An arginine heading a run of three in a loop is the most distinctive residue of this site, which is otherwise rich in proline. The target is a bacterial protein of the cytochrome c group (mono- and diheme variants), and the binder is a nanobody. All structures and binding effects described here are computed; nothing has been measured.

Target sequence: MKTLKRACTAAGLFTLAAGLALPLAGRAQERDPDDLIQRGRYLAQVASCNDCHTPGYFMSGGQVPETLWLTGDNFGWRGPWGTTYGSNLRLYLQNLSEEEWIRDARTLRRRPPMPWFNLNIMEEDDLRALYHYIRSLGEPGEPAPAYVPPDQEPATAYARFPSPPPGE

Starting nanobody: QVQLAESGGGLVQPGGSLRLSCSASGGTSGIFEMGWYRQAPGKQRELVASIFVYSPDTTNYADSVKGRFTISRDNVEKRVYLEMNNLKPEDTAVYYCNALTYYKAYWGQGTQVTVSS

Backbone model:
């Protein structure tokens, strides 16, 4: 009586597993649109875009639905420069290419209180993320009110910047 | 205190040209924008042109003057020019130099520009 041992298993374990690696790791390198949108949403908040470009954002402690984000505000910012308004960023970016936006962001100047100098130094990848996020938002709505020069009174509510110290 | 010194106004025929100049002196710290406003009789003062002193390329123009007027500044800064070409009777006004800070707007005494045949 001879017992047959099976001894044919070593070659069968060299499986074709080399071809089954799913390329999920490549998504971040290919700039997944969802990653840009998530980054852009974060930046719109921490870079304070909502503070002036979203109606009621500042006074509500940020409790404004995203459906209203970045649509501009008719609440004015008044000082010696006149009265300025947070523009409708959805409308502003609607007609710009990504590269036009990056160029504008790098070089623009604005009247107070828009912190243009911070936008000028924002990293290019972050500017791309803001662009895609803002373009992903819904209907732009209407333009914010136009700039009002210093010697005219705005028709809207506004915050007034302080006077010089007493004795000047 | 900022003092603004204006020059270059006068009488000119339609289609003519003028060059206005304005220099700021004194405590000019904090000026971020300079420009020109004008006021015709019975009208509100209106912005004509402005330029940011920290940005080499940021200018603003009233629609009525685009393509005809050019604002510029020299390398010494705190001095601005308004080149006015193809002047029209509706450009007749007192022109005021203006300088803006976060705390105060400064105005020149005004210079008369009269465009008349």
């Amino acid at each position: 009586m001879k017992t047959l041992k099976r001894a044919c298993t070593a070659a069968g374990l060299f499986t074709l597993a080399a071809g089954l690696a799913l390329p999920l790791a490549g998504r971040a390198q290919e700039r997944d649109p969802d990653d840009l949108i998530q980054r852009g949403r974060y930046l719109a908040q921490v870079a304070s875009c909502n503070d002036c470009h979203t109606p009621g954002y500042f006074m509500s402690g940020g409790q404004v639905p995203e459906t209203l984000w970045l649509t501009g505000d008719n609440f004015g910012w008044r000082g010696p420069w006149g009265t300025t308004y947070g523009s409708n960023l959805r409308l502003y970016l609607q007609n710009l290419s990504e590269e036009e936006w990056i160029r504008d962001a790098r070089t623009l100047r604005r009247r107070p209180p828009m912190p243009w100098f911070n936008l000028n130094i924002m990293e290019e990848d972050d500017l791309r993320a803001l662009y895609h996020y803002i373009r992903s938002l819904g209907e732009p709505g209407e333009p914010a009110p136009a700039y009002v020069p210093p010697d005219q009174e705005p028709a809207t509510a506004y915050a007034r910047f302080p006077s010089p110290p007493p004795g000047e | 205190q900022v003092q603004l010194a204006e020059s270059g106004g006068g009488l000119v025929q339609p289609g003519g040209s003028l060059r206005l100049s304005c220099s700021a002196s004194g405590g000019t710290s904090g000026i971020f924008e300079m420009g020109w406003y004008r006021q015709a009789p019975g009208k509100q003062r209106e912005l004509v042109a402005s330029i940011f002193v920290y940005s080499p390329d940021t200018t603003n123009y009233a629609d009525s003057v685009k393509g005809r007027f050019t604002i510029s500044r020299d390398n010494v800064e705190k001095r601005v020019y308004l080149e006015m070409n193809n002047l029209k009777p509706e450009d007749t006004a007192v022109y005021y130099c203006n300088a803006l800070t976060y705390y105060k707007a400064y105005w020149g005494q005004g210079t008369q520009v009269t465009v008349s045949s």

Numbering is sequential along each chain, with no antibody scheme. Every edit is in the nanobody, and each variant is compared with the parent, the best design so far.

## Variant 1: T58->S/L100->K/K104->V

These edits remove a methyl group in CDR2 and move a CDR3 lysine from position 104 to 100. The starting design has no reliable placement on the target, so the old residues have no contacts to describe. The variant ranks worse. It cannot be placed confidently either, and no single edit can take the blame.

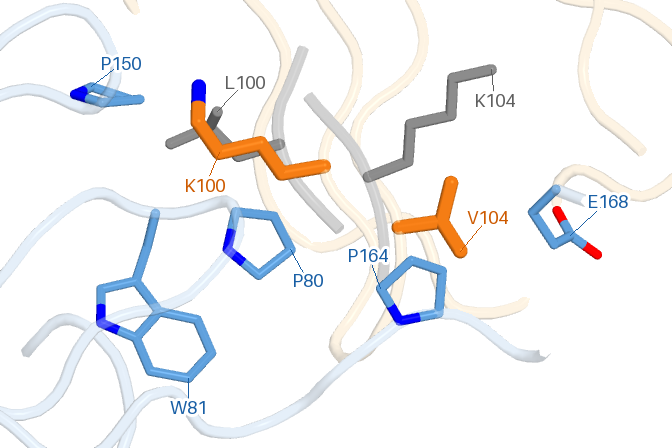
L100->K/K104->V near target P80, W81 and P150, with old side chains gray, new ones orange and target residues blue. Only one of the repeated predictions is pictured each time, with dashes for its possible hydrogen bonds; only those that persist from model to model count as bonds in the text.

## Variant 2: F32->L

Leucine replaces a CDR1 phenylalanine whose contacts are likewise undefined. By the score, the result is inferior. Neither design has a dependable pose, so contacts cannot explain why.

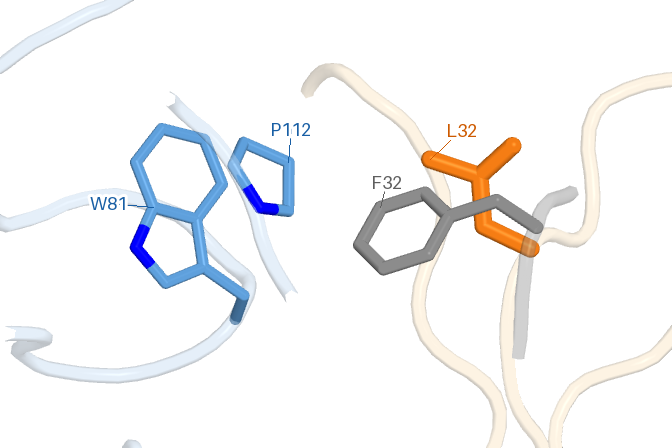
F32->L with target W81 and P112.

## Variant 3: Y54->D

In CDR2, a tyrosine with no assignable partner becomes a short, acidic aspartate. The variant ranks far better and becomes the parent. D54 lies against target R109 and forms a salt bridge with it. A negative charge suits this arginine-rich loop, and the pairing probably helps settle the nanobody in one orientation.

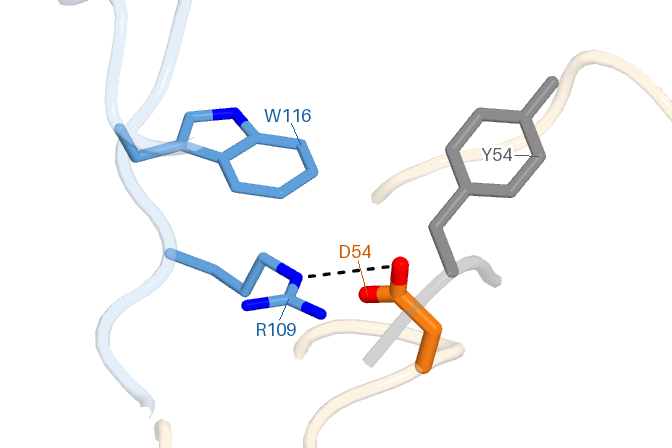
Y54->D with target R109 and W116.

## Variant 4: F52->T

F52 in CDR2 rests against target R109, R110 and R111, and the edit exchanges its ring for a small polar side chain. This is predicted to weaken binding greatly. The model no longer places the nanobody with confidence, suggesting that the arginines need a broad surface to lie against.

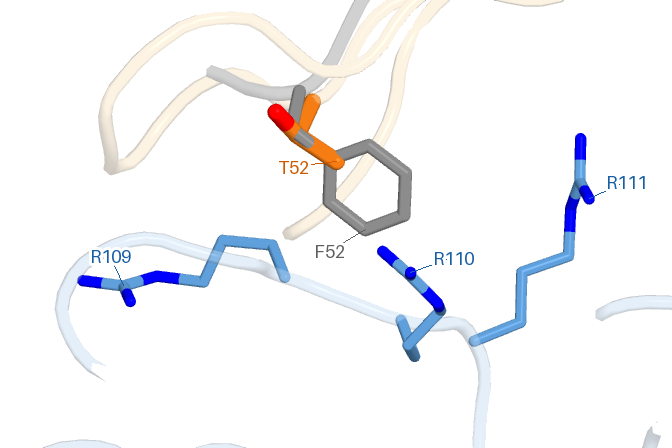
F52->T with target R109, R110 and R111.

## Variant 5: T101->G

T101 in CDR3 only grazes target P80 and W81, and glycine removes its side chain. The edit is predicted to be beneficial and is carried forward. G101 grazes the same residues, but framework W107 shifts from target P150 to D151, and binder Y103 leaves target P164. The gain may be indirect, with glycine giving CDR3 room or backbone freedom to settle differently.

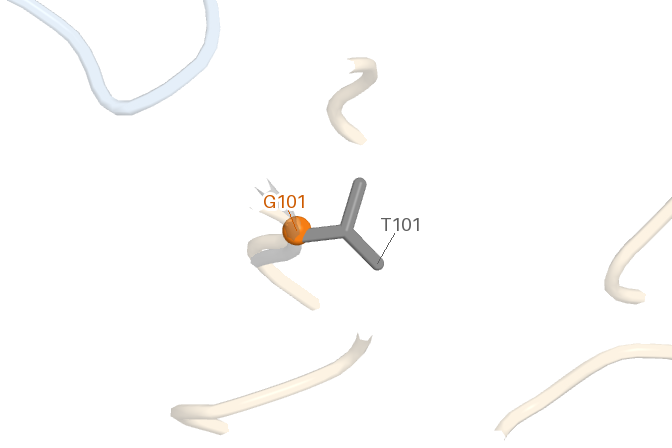
T101->G, with no target residue near enough to draw.

## Variant 6: S55->R

S55 in CDR2, which sits against target R109, becomes an arginine. The ranking hardly moves, and serine stays. R55 contacts target T107 and R109 and hydrogen-bonds to the T107 backbone, but it also brings positive charge close to R109. Elsewhere, binder Q44 gains target Q152 while binder F52 loses target R111. The gains and costs plausibly cancel.

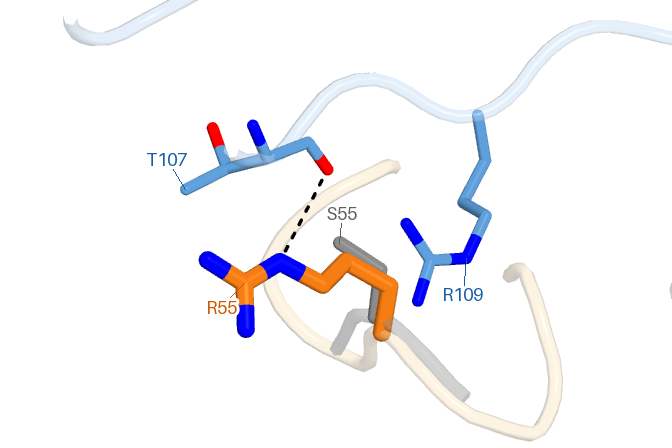
S55->R with target T107 and R109.

## Variant 7: Y103->W

Y103 in CDR3 just brushes target P80, and tryptophan enlarges its ring system. The edit is predicted to be neutral and is not kept. W103 reaches target S163 and P164, but that extra contact apparently adds little.

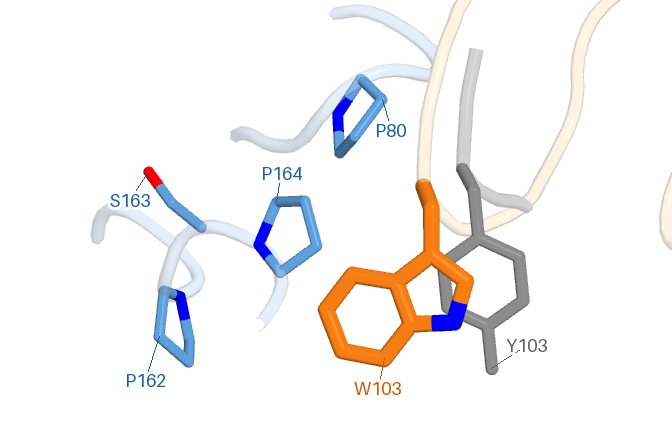
Y103->W with target P80, P162, S163 and P164.

## Variant 8: D54->I/S55->G/Y103->V

In this parent, D54 only skims target R109, S55 rests against it, and Y103 brushes target P80. With all three replaced, the nanobody is less likely to bind, by the model. I54 contacts target W116 and makes a backbone hydrogen bond to R109, G55 scarcely reaches R109, and V103 meets target P164. Losing the negative charge may outweigh the new hydrophobic contacts, though the edits cannot be separated here.

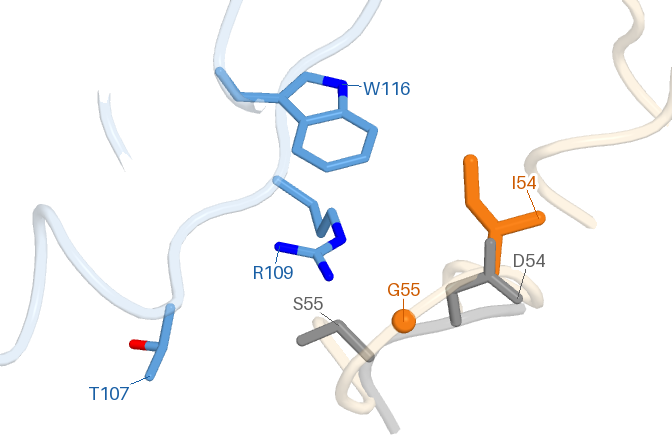
D54->I/S55->G with target T107, R109 and W116.

## Variant 9: A105->S

A105 in CDR3 lies against target P150, and serine adds a hydroxyl. By the score the two designs are about level, so the parent stands. S105 hydrogen-bonds to the backbone of target P80, while binder T58 picks up target R109 and binder W107 regains target P150. The new bond may do little more than repay the cost of taking polar groups out of water.

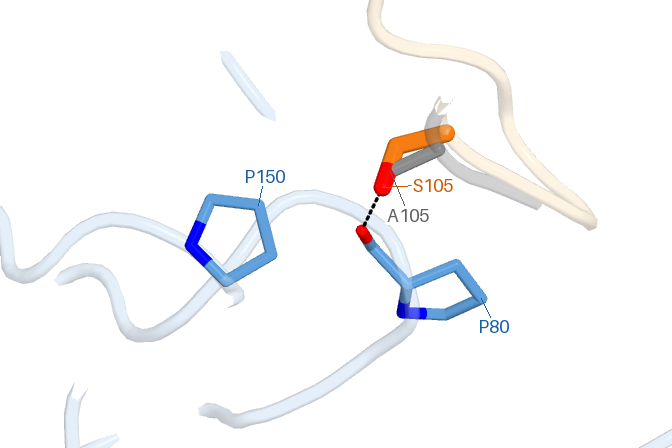
A105->S with target P80 and P150.

## Variant 10: Y103->F

This edit takes the hydroxyl off Y103, which has only a glancing contact with target P80. Predicted binding is essentially unchanged, and tyrosine remains. F103 touches P80 just as lightly, and binder F52 loses target R111. The hydroxyl seems dispensable.

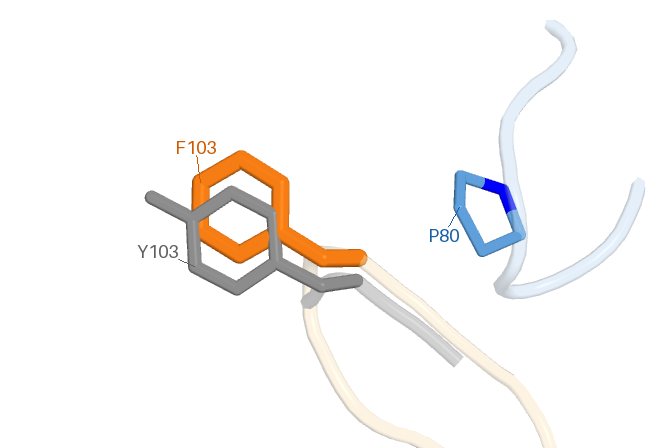
Y103->F with target P80.

## Variant 11: T58->S/Y103->W/A105->S

Before these edits, T58 and Y103 lightly touch target R109 and P80 respectively, and A105 sits against target P150. The combination is superior by the score and becomes the parent. S58 now rests on target R109, W103 lies against target P162, and S105 hydrogen-bonds to the target P80 backbone.

Tryptophan is generally a good partner for a proline ring. Yet Y103->W and A105->S are each neutral alone, and T58->S has not been tested alone, so the gain could come from S58 or from the edits acting together.

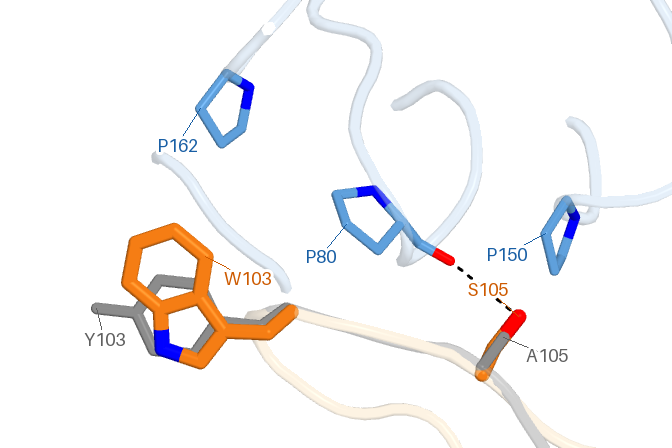
Y103->W/A105->S with target P80, P150 and P162.

## Variant 12: S55->F

A bulky ring replaces S55, still nestled against target R109. The model predicts a deleterious effect. F55 contacts target R109 and W116, but binder D54 loses both its packing and its salt bridge with R109. Since arginine is tolerated at 55, the likely problem is this disturbance of D54 more than size itself.

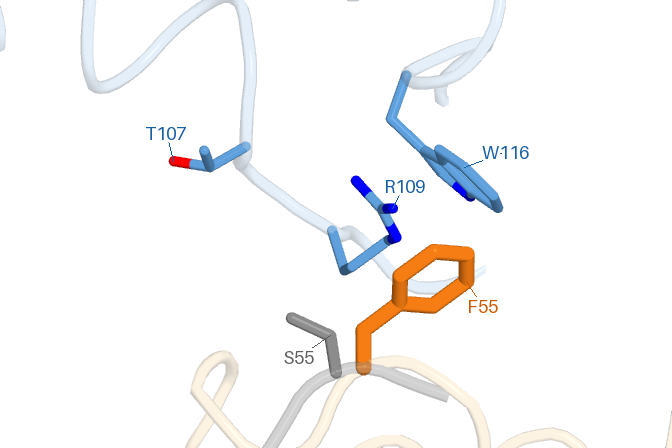
S55->F with target T107, R109 and W116.

## Variant 13: F52->L

F52 now lies across target R109 and R110, and leucine keeps the position hydrophobic without the ring. By the model, this variant is far less likely to bind. No reliable pose remains, as with threonine. Hydrophobicity alone seems insufficient, perhaps because a flat aromatic face fits the arginines and interacts favorably with their charge.

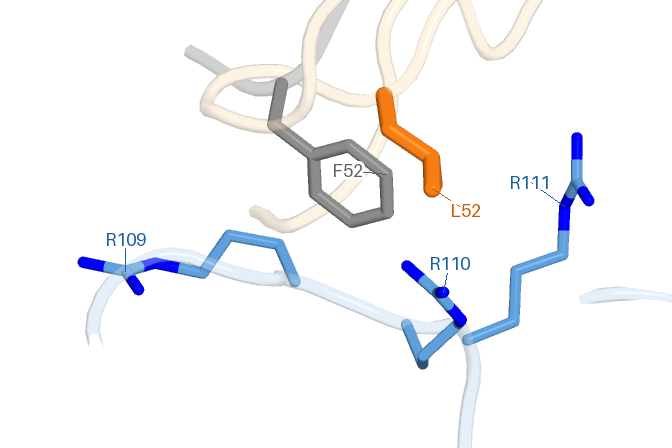
F52->L with target R109, R110 and R111.

## Variant 14: D54->G

Glycine removes the side chain through which D54 contacts and salt-bridges target R109. The edit is predicted to weaken binding. G54 has no persistent target contact, and neighboring S55 also loses R109. The aspartate probably helps hold this part of CDR2 against the arginine.

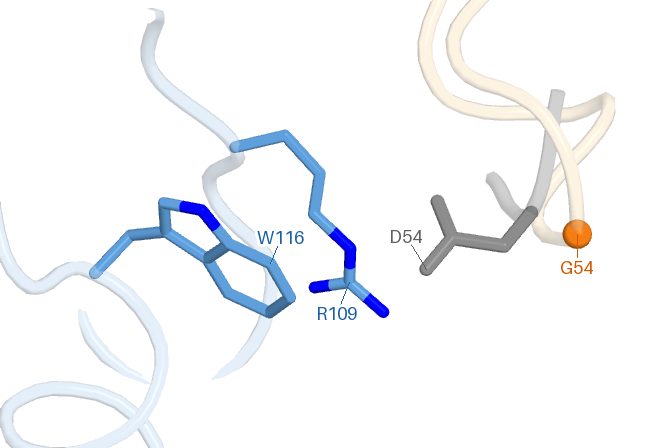
D54->G with target R109 and W116.

## Variant 15: F52->Y/S58->N/G101->V

Each edit adds bulk: at F52, against target R109 and R110; at S58, against R109; and at G101, which grazes target P80 and W81. The variant ranks far worse. Its placement becomes uncertain, leaving no contacts to interpret. Crowding in either CDR is possible, and the result does not show whether tyrosine alone would be tolerated at 52.

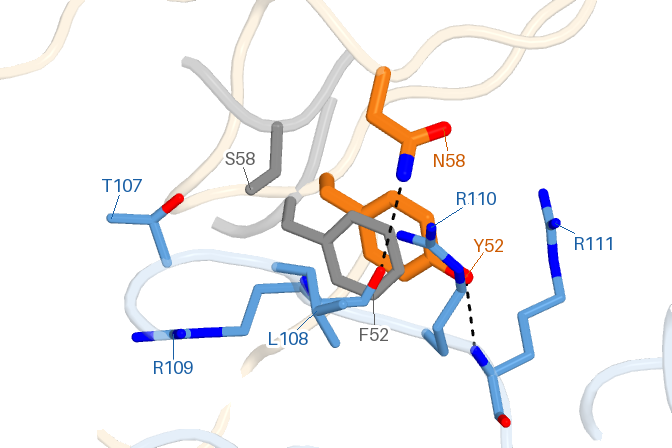
F52->Y/S58->N with target residues T107 through R111.

## Variant 16: D54->Y

The original tyrosine returns in place of D54, the salt-bridge partner of target R109. By the score, the reversion is greatly inferior. Y54 finds no stable contact, and the other retained edits do not compensate. The drop is larger than with glycine, suggesting that the ring fits poorly in addition to lacking the charge.

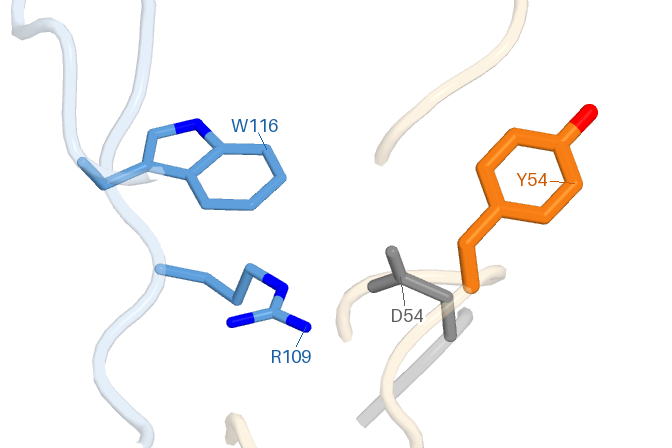
D54->Y with target R109 and W116.

## Variant 17: G101->R

A long, positive side chain replaces G101, which hardly touches target P80 and W81. This is predicted to be strongly deleterious. R101 merely brushes P80, while binder F32 loses target W81 and R111 and binder L100 loses target P150. New contacts from binder E33 to target R111 and binder Q44 to target Q152 do not make up the difference. The arginine probably disrupts packing that glycine allows around it.

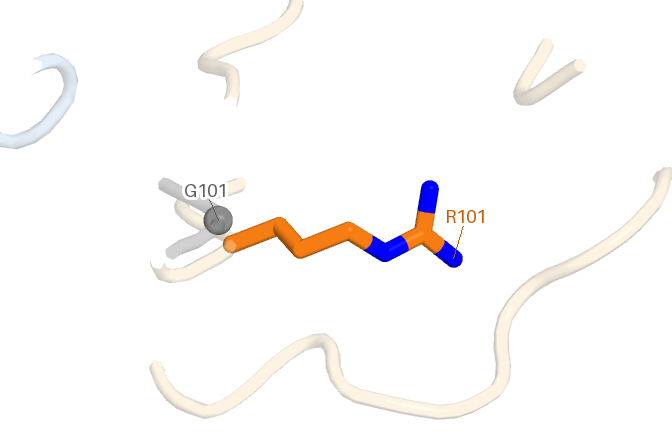
G101->R, with no target residue close enough to show.

## The resulting design

The best design is variant 11, carrying Y54->D/T58->S/T101->G/Y103->W/A105->S. It ranks far better than the start, and its predicted interface is moderately confident.

Final sequence: QVQLAESGGGLVQPGGSLRLSCSASGGTSGIFEMGWYRQAPGKQRELVASIFVDSPDSTNYADSVKGRFTISRDNVEKRVYLEMNNLKPEDTAVYYCNALGYWKSYWGQGTQVTVSS

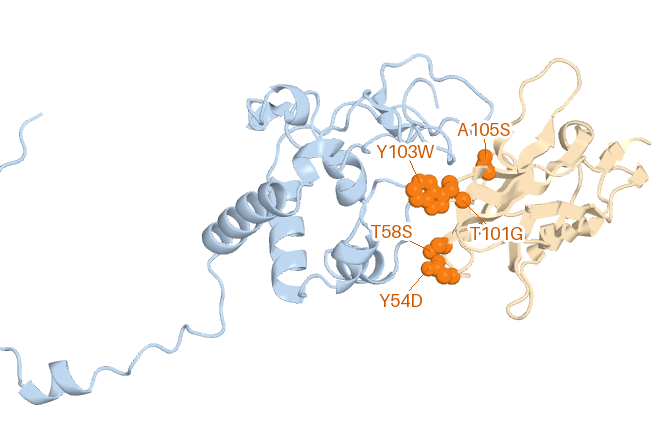
The final complex, with the target pale blue, the nanobody pale orange and side chains that differ from the start as orange spheres.

## What this target wants

At the target's arginine loop, the predictions favor an aromatic face together with negative charge. The clearest preferences are binder F52 across target R109 and R110, and binder D54 paired with R109, with S55 and S58 alongside. In CDR1, E33 salt-bridges target R111, and F32 contacts target W81, R111 and P112.

In CDR3, they favor glycine at 101, while L100 covers target W81 and P150 and Y102 meets target P112. Binder W103 on target P162 and binder S105 at the target P80 backbone show a benefit only in the combination that includes S58. The framework also takes part, although no edit tests it: Y37 contacts target P149, W107 contacts target P150 and D151, and R45 salt-bridges target D151 and makes a backbone hydrogen bond to target Q152.

The predictions argue against losing the ring at binder position 52, losing the acid at 54, or placing phenylalanine at 55 or arginine at 101. They favor keeping the existing packing and the salt bridge to target R109 over adding contacts that displace them.